# A minibinder at the strand edge of a lipocalin-like domain

An aspartate on a short helix, just before a strand with backbone available for pairing, marked this site on a lipocalin-like domain-containing protein from Sphingobacteriaceae. A 77-residue minibinder was varied against it. All structures and binding effects were model predictions, and experiments might show otherwise.

Target sequence: MKTFTFKNWMFLCLGIMVVGLGACSKETVDNMGRDTALNIIRTGTWESWTKTVAGSSNPDLNVTVQILEEGETLNFDKDGAWHKKNDGTAQSHTYHMPTSKSMVFDGVEYQIKESIVGGVSTLTLTHIEGAVTTTMVFKRKR

Starting binder: EPPLPDVENLPYEEARRIRRRRGVNLDAVVKAMGVPPTDTASRWVLQRGRPFRVSFRPGGRVAVKAEDARYARRLRR

Co-folded model of the target and the binder:
């Protein structure tokens, strides 16, 4: 058992459970959940990223686009989300999580569909503006 | 609806006019990508239920190939 990594996760889990009994503010509990989700998202490699625009009255604007080509990856680091391209270059994207349930990605705030408290294989970000829904789906290398 | 002709390695501005009238709306694809079409890359695209492969190439050039419906599955995985 890795004492440093396991101890850190154990303290975060215990803190969430204890704080959820009304000992801490709602902001403090959400910050622990956000930090847990970030740690999980930053672990490992994402191999798929698609973006879907739906609900526009103009059907041409309703598209799904594969952002990662076959063989490309995305990794979330503390410095950015890094898209490693097949031509050997990398492109960064900005991101941060204002709450445990939301992510600002390249300046747009999305809601996170998944409850990220453990291992997740799919990350789904949804942004709604009027009738139009933008959905980004990231999938791990599994 | 009949298969659309492929667009081979044209300047983006020319390709967007052709594809807008007869196929994939490249402006909508680029807008969805969130980046300018200066990357050298190929993308699978589903638009109006129709799958395409859009290739962005050096010099601001693009190619578009209509694909059959079974490749649309790649975009939903």

The binder's second strand paired with target Thr64 and Gln66, while binder Asn25, Gln47 and Arg48 gathered around the aspartate, target Asp60. A script chose the mutations, and each candidate was built on and compared with the best design so far, called the reference. Below, residues belong to the binder unless assigned to the target.

## The paired strand and its flanking loops

The first candidate combined L46H and L75N. Leu46 had paired with the backbone of target Thr64, and Leu75, in the third helix, had rested against target Gln66. With these mutations applied, binding was predicted to persist about unchanged. His46 kept the backbone bond, which probably needed no particular side chain. Asn75 made no lasting contact, and the Asn25 hydrogen bond to target Asp60, the Asp39 salt bridge to target Lys85 and the Gln47 packing on target Val63 lapsed at little apparent cost. The starting design remained the reference.

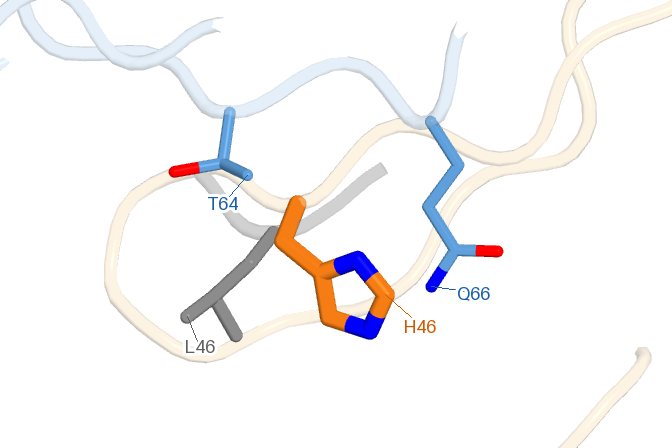
L46H beside target Thr64 and Gln66, with the old side chain gray, the new one orange and target residues blue. In every panel, a dashed line is a polar contact in that particular model; the discussion ignores those that don't recur across predictions.

N25D and D39A altered two loop residues, one hydrogen-bonded to target Asp60 and the other ion-paired with target Lys85. Carrying both, the binder was impaired in predicted binding relative to the reference. It could not be placed reliably. Repulsion between aspartates and loss of the salt bridge were possible causes, although the first candidate had shed that bridge without evident harm.

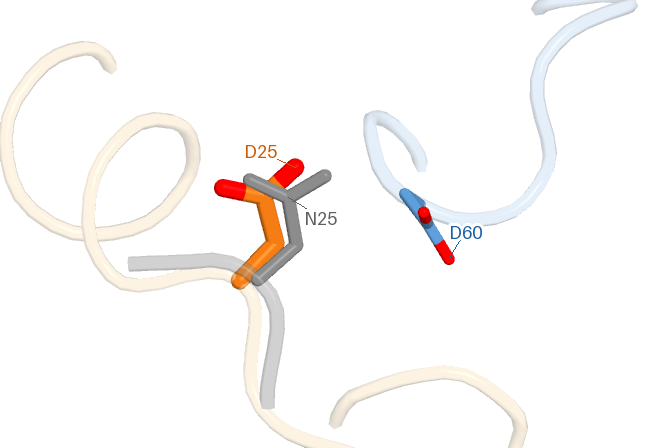
N25D beside target Asp60.

W44Y and V45H fell in the second strand, where Trp44 had bonded to and lain against target Gln66, and Val45 had packed against target Val65. The computed outcome, with the reference as the point of comparison, was a large loss. No dependable binding geometry emerged. A polar imidazole plausibly suited the valine contact poorly, though the two mutations were not separated.

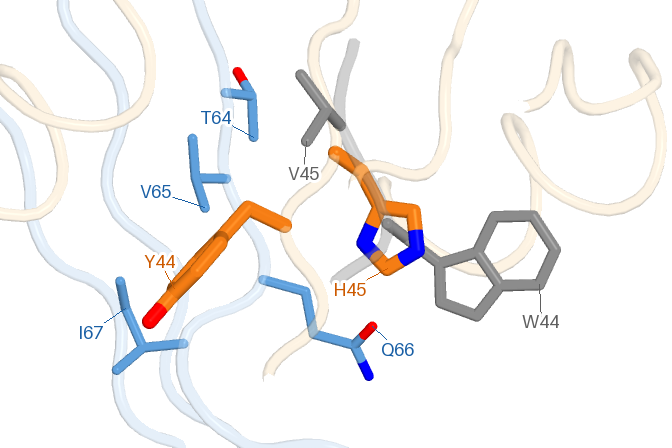
W44Y and V45H laid onto the reference pose, with target Thr64, Val65, Gln66 and Ile67.

The next candidate carried K31Q, V45S and R48Y. Lys31, in the second helix, had no regular partner, Val45 met target Val65, and the loop residue Arg48 lay against target Pro59 while bridging to target Asp60. Once these were introduced, the design became a much weaker binder in the model. Its placement was uncertain, probably because a hydrophobic contact and a charge pair had been removed together.

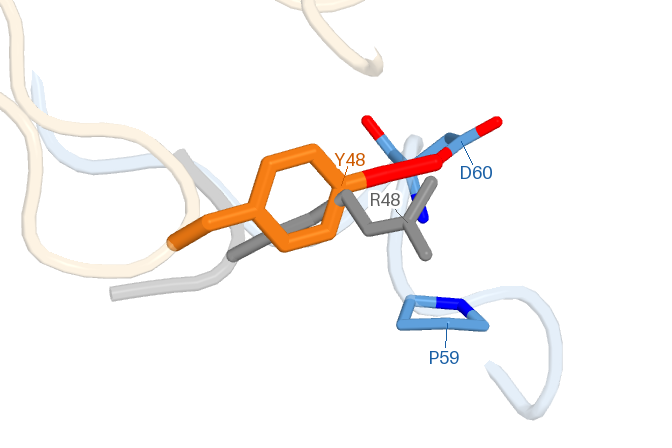
R48Y beside target Pro59 and Asp60.

## The helices and strand around target Val65 and Gln66

M33A and R76L changed the second and third helices. Met33 had grazed target Val65 and Ile67, and Arg76 had just reached target Lys139. Assessed against the target, this candidate showed a gain in predicted affinity and became the reference. Ala33 still brushed target Val65, Leu76 settled against target Gln66, and Leu75 gained a backbone hydrogen bond to that glutamine, while the Asp39 salt bridge disappeared. Better seating of the third helix may have explained the gain, but neither mutation was tested alone.

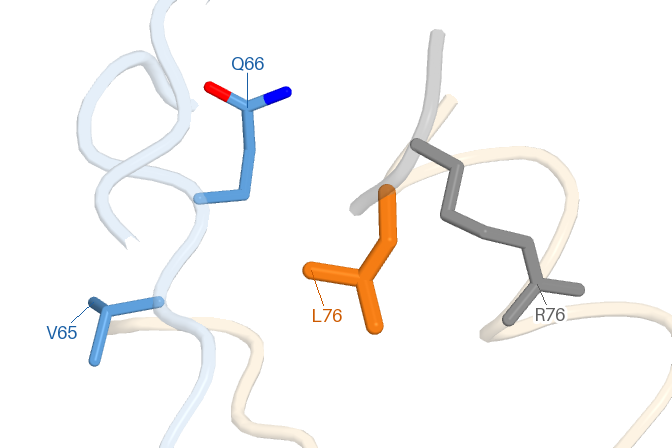
R76L near target Val65 and Gln66, with the old binder laid onto the new pose.

I18R came with N25D. Ile18, in the first helix, had no sustained target contact, while Asn25 now simply leaned on target Asp60. When the pair was applied, binding was expected to stay much the same, and the reference was kept. Arg18 found no partner, Asp25 still lay against target Asp60, and Ser42 gained a backbone hydrogen bond to target Glu69. An acid at position 25 thus seemed tolerable here, so repulsion alone was a doubtful explanation for the earlier loss.

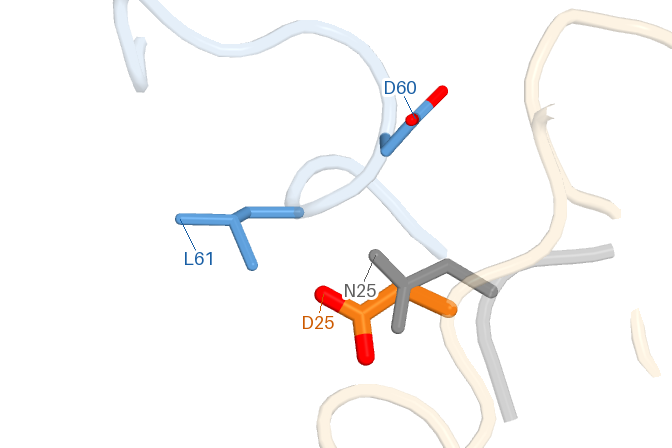
N25D with target Asp60 and Leu61.

W44S and L46Y replaced the residues whose backbones paired with target Gln66 and Thr64. With these mutations, the binder was essentially unchanged in modelled binding, and the reference stood. Both backbone bonds survived. At target Gln66, Leu75 traded its hydrogen bond for packing, and Leu76 lost its contact. The indole appeared dispensable, which cast suspicion on V45H in the earlier strand candidate.

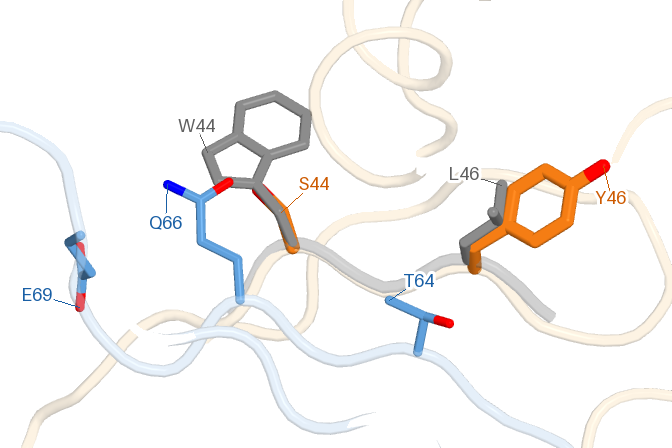
W44S and L46Y with target Thr64, Gln66 and Glu69.

R19L, D39E and A69L affected the first helix, a loop and the third helix, all at positions without persistent target contacts. The predicted result against the reference was a heavy loss. No trustworthy pose was found, and the contacts did not explain why.

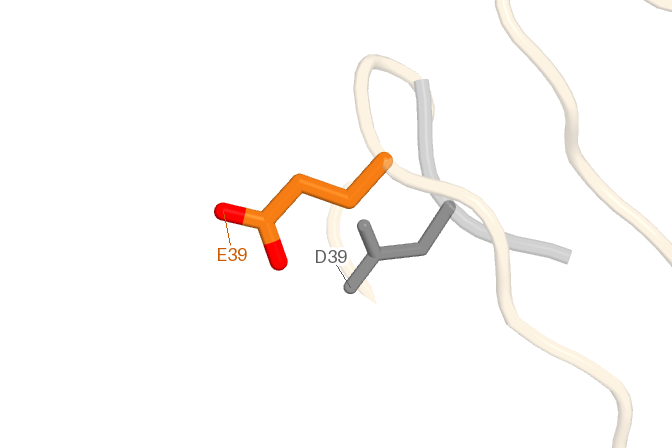
D39E laid onto the reference pose, with no target residue near enough to draw.

A32D and A33M lay in the second helix, where Ala32 made a backbone hydrogen bond to target Lys51 and Ala33 skimmed target Val65. Once both were introduced, the design was predicted to become a far weaker binder. Its position on the target was unresolved. Because the starting design had accommodated Met33, Asp32 was the likelier cause: despite the nearby lysine, a carboxylate may have fitted badly so close to the target's valines.

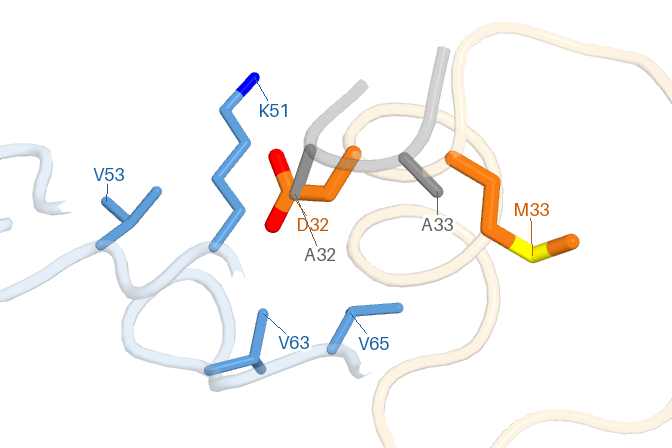
A32D and A33M with target Lys51, Val53, Val63 and Val65.

R19K, A28I and S42K came together. Arg19 had no stable partner, Ala28 in the second helix sat against target Leu61, and Ser42 in the second strand lightly touched target Glu69. This candidate showed a large loss in computed affinity. No reliable arrangement was obtained. Isoleucine may have crowded a space suited to alanine, though either lysine could have contributed.

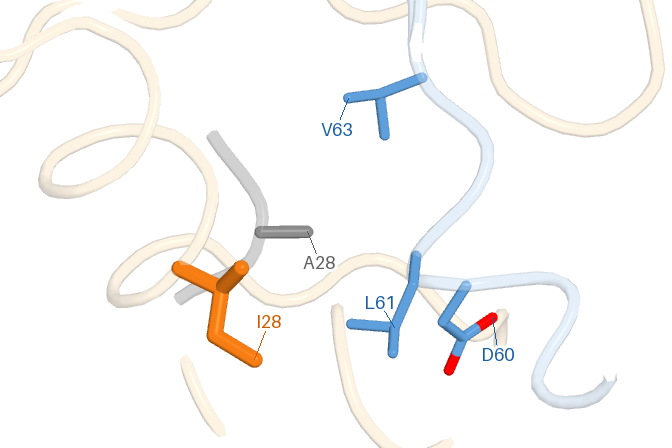
A28I laid onto the reference pose, with target Asp60, Leu61 and Val63.

## The two ends of the paired strand

L46P and R48Q changed the backbone partner of target Thr64 and the salt-bridge partner of target Asp60. With both applied, binding was expected to weaken sharply. The model gave no convincing complex. Proline lacks the amide hydrogen used in strand pairing and glutamine lacks arginine's charge, so either could have been responsible.

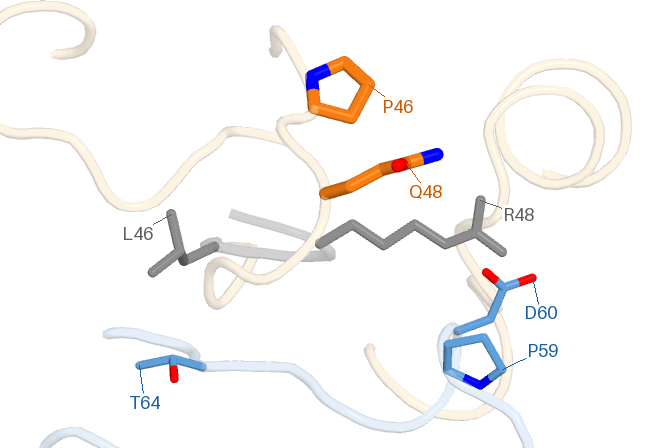
L46P and R48Q laid onto the reference pose, with target Pro59, Asp60 and Thr64.

N25K and L46N replaced one residue resting on target Asp60 and another paired with target Thr64. Carrying them, the binder was severely impaired in predicted binding. It found no secure pose, despite the added positive charge. Lysine may have been too long for its place, or asparagine, a poorer strand former than leucine, histidine or tyrosine, may have loosened the pairing.

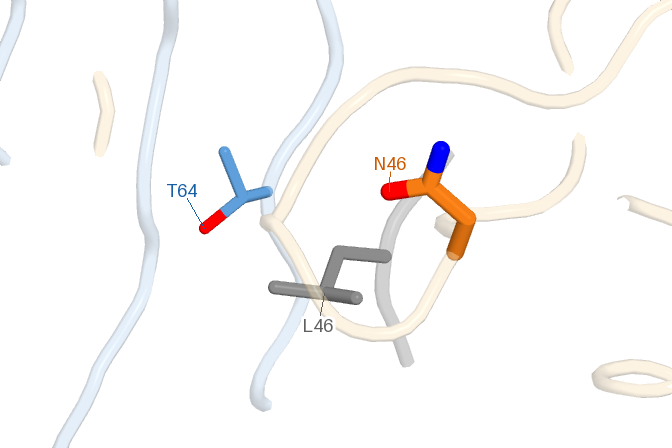
L46N laid onto the reference pose, with target Thr64.

R19N, K31L and S42N altered residues with little hold on the target: Arg19 had none, while Lys31 and Ser42 only grazed target Lys51 and Glu69, respectively. The computed outcome against the reference was a gain, and all three were carried forward. Asn42 now hydrogen-bonded to target Glu69 and packed against it, whereas Asn19 and Leu31 added no contacts. An amide donating to the carboxylate was the most visible explanation, although removing a positive charge near target Lys51 might also have helped.

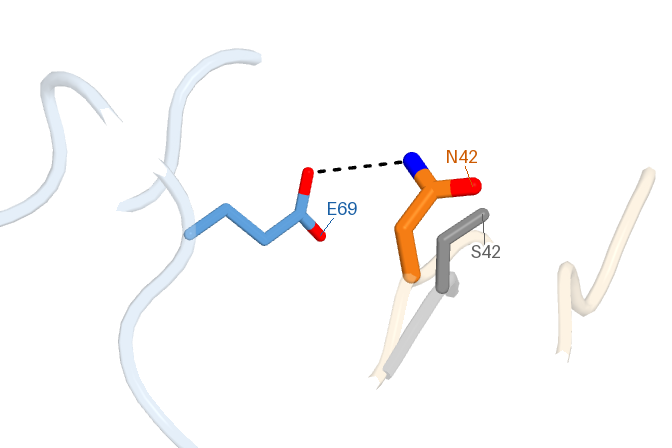
S42N beside target Glu69.

R43L and W44M followed along the strand. Arg43 had lain across target Val65 and Ile67, bonding to the latter's backbone, and Trp44 had paired with target Gln66. With these introduced, the design became a tighter binder in the model and took over as the reference. Leu43 kept only the packing on target Val65, Met44 preserved the pairing, and Arg20 in the first helix gained a salt bridge to target Asp60. That bridge, or a more fully nonpolar neighbour for the valine, may have supplied the benefit.

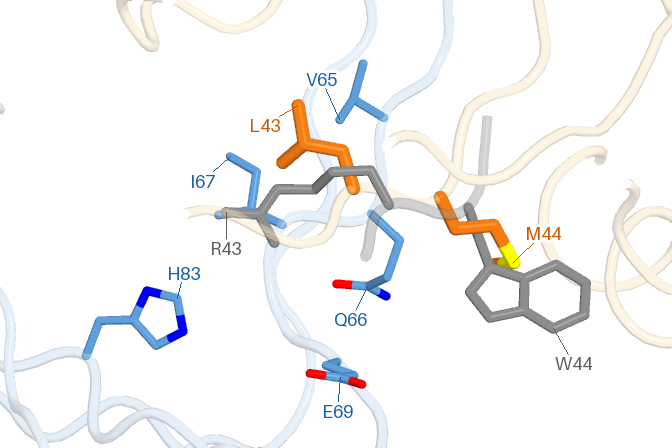
R43L and W44M with target Val65, Gln66, Ile67, Glu69 and His83.

N42R and R48L replaced the asparagine bonded to target Glu69 and the arginine engaging target Pro59 and Asp60. Assessed against the target, the candidate suffered a large loss in predicted affinity. It had no well-defined placement. Leucine could not keep the salt bridge, and arginine at position 42 apparently failed to compensate, despite a charge complementary to the glutamate.

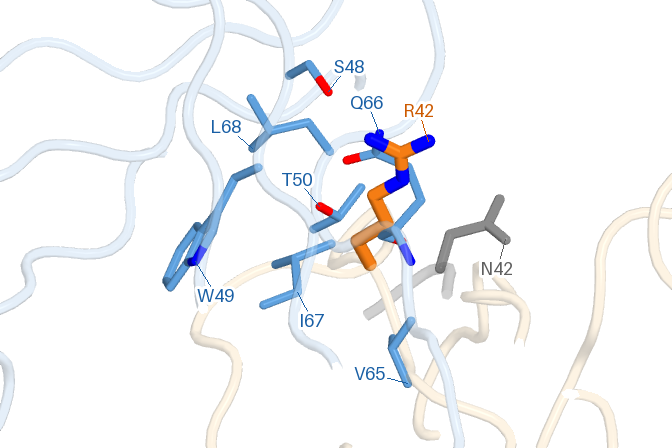
N42R laid onto the reference pose, with target Ser48 to Thr50 and Val65 to Leu68.

R20T, N42D and L43M changed partners of target Asp60, Glu69 and Val65, respectively. When they were applied, binding was predicted to weaken greatly. Thr20 lost the salt bridge, and Asp42 stayed against target Glu69 without a hydrogen bond. Met43 still met target Val65 and added a backbone hydrogen bond to target Glu69. Losing one charge pair while bringing two acids together probably outweighed that addition.

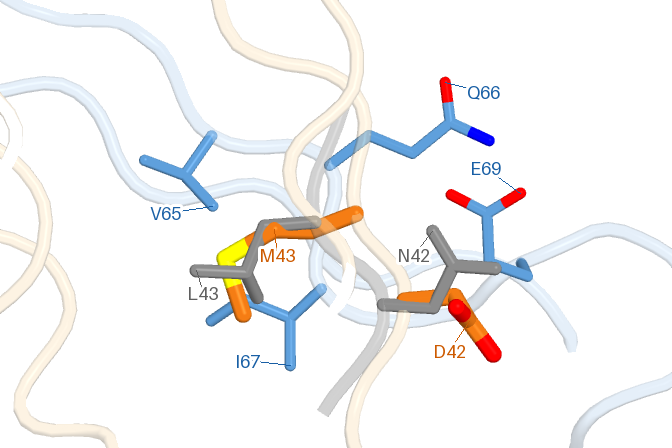
N42D and L43M with target Val65, Gln66, Ile67 and Glu69.

## The interface as a whole

The best design was the candidate that introduced R43L and W44M, having inherited M33A, R76L, R19N, K31L and S42N. Its predicted binding was far better than that of the starting design, and its interface was modelled with confidence.

Final binder: EPPLPDVENLPYEEARRINRRRGVNLDAVVLAAGVPPTDTANLMVLQRGRPFRVSFRPGGRVAVKAEDARYARRLLR

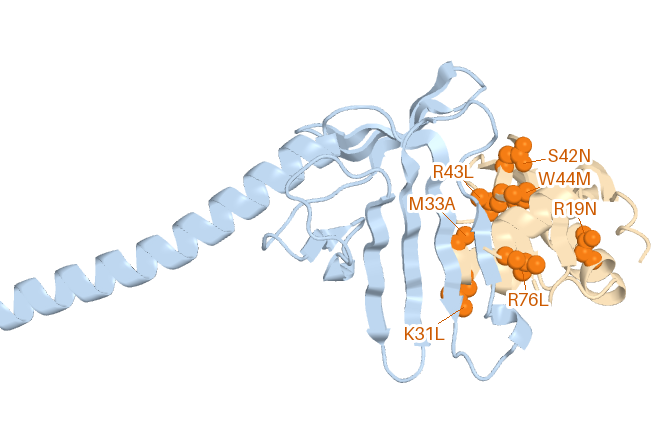
The final complex, with the target pale blue, the binder pale orange and side chains that differ from the start as orange spheres.

The predictions favored a binder strand paired with target Gln66 and Thr64 through positions 44 and 46. Both accepted varied side chains, although proline and asparagine at 46 appeared only in much poorer candidates. Nonpolar Leu43 and Val45 suited target Val65, and the neutral amide of Asn42 suited target Glu69. Around target Asp60, the preferred arrangement combined positive Arg20 and Arg48 with hydrogen bonds from Asn25 and Gln47. Small alanines at 28, 32 and 33 were favored on the second helix, together with leucine at 76 on the third.

Since mutations always came in groups, the features to avoid remained inferences: polar residues at 45, bulk at 28, an acid at 32, a charge of either sign at 42, and the loss of arginine at 20 or, most consistently, at 48.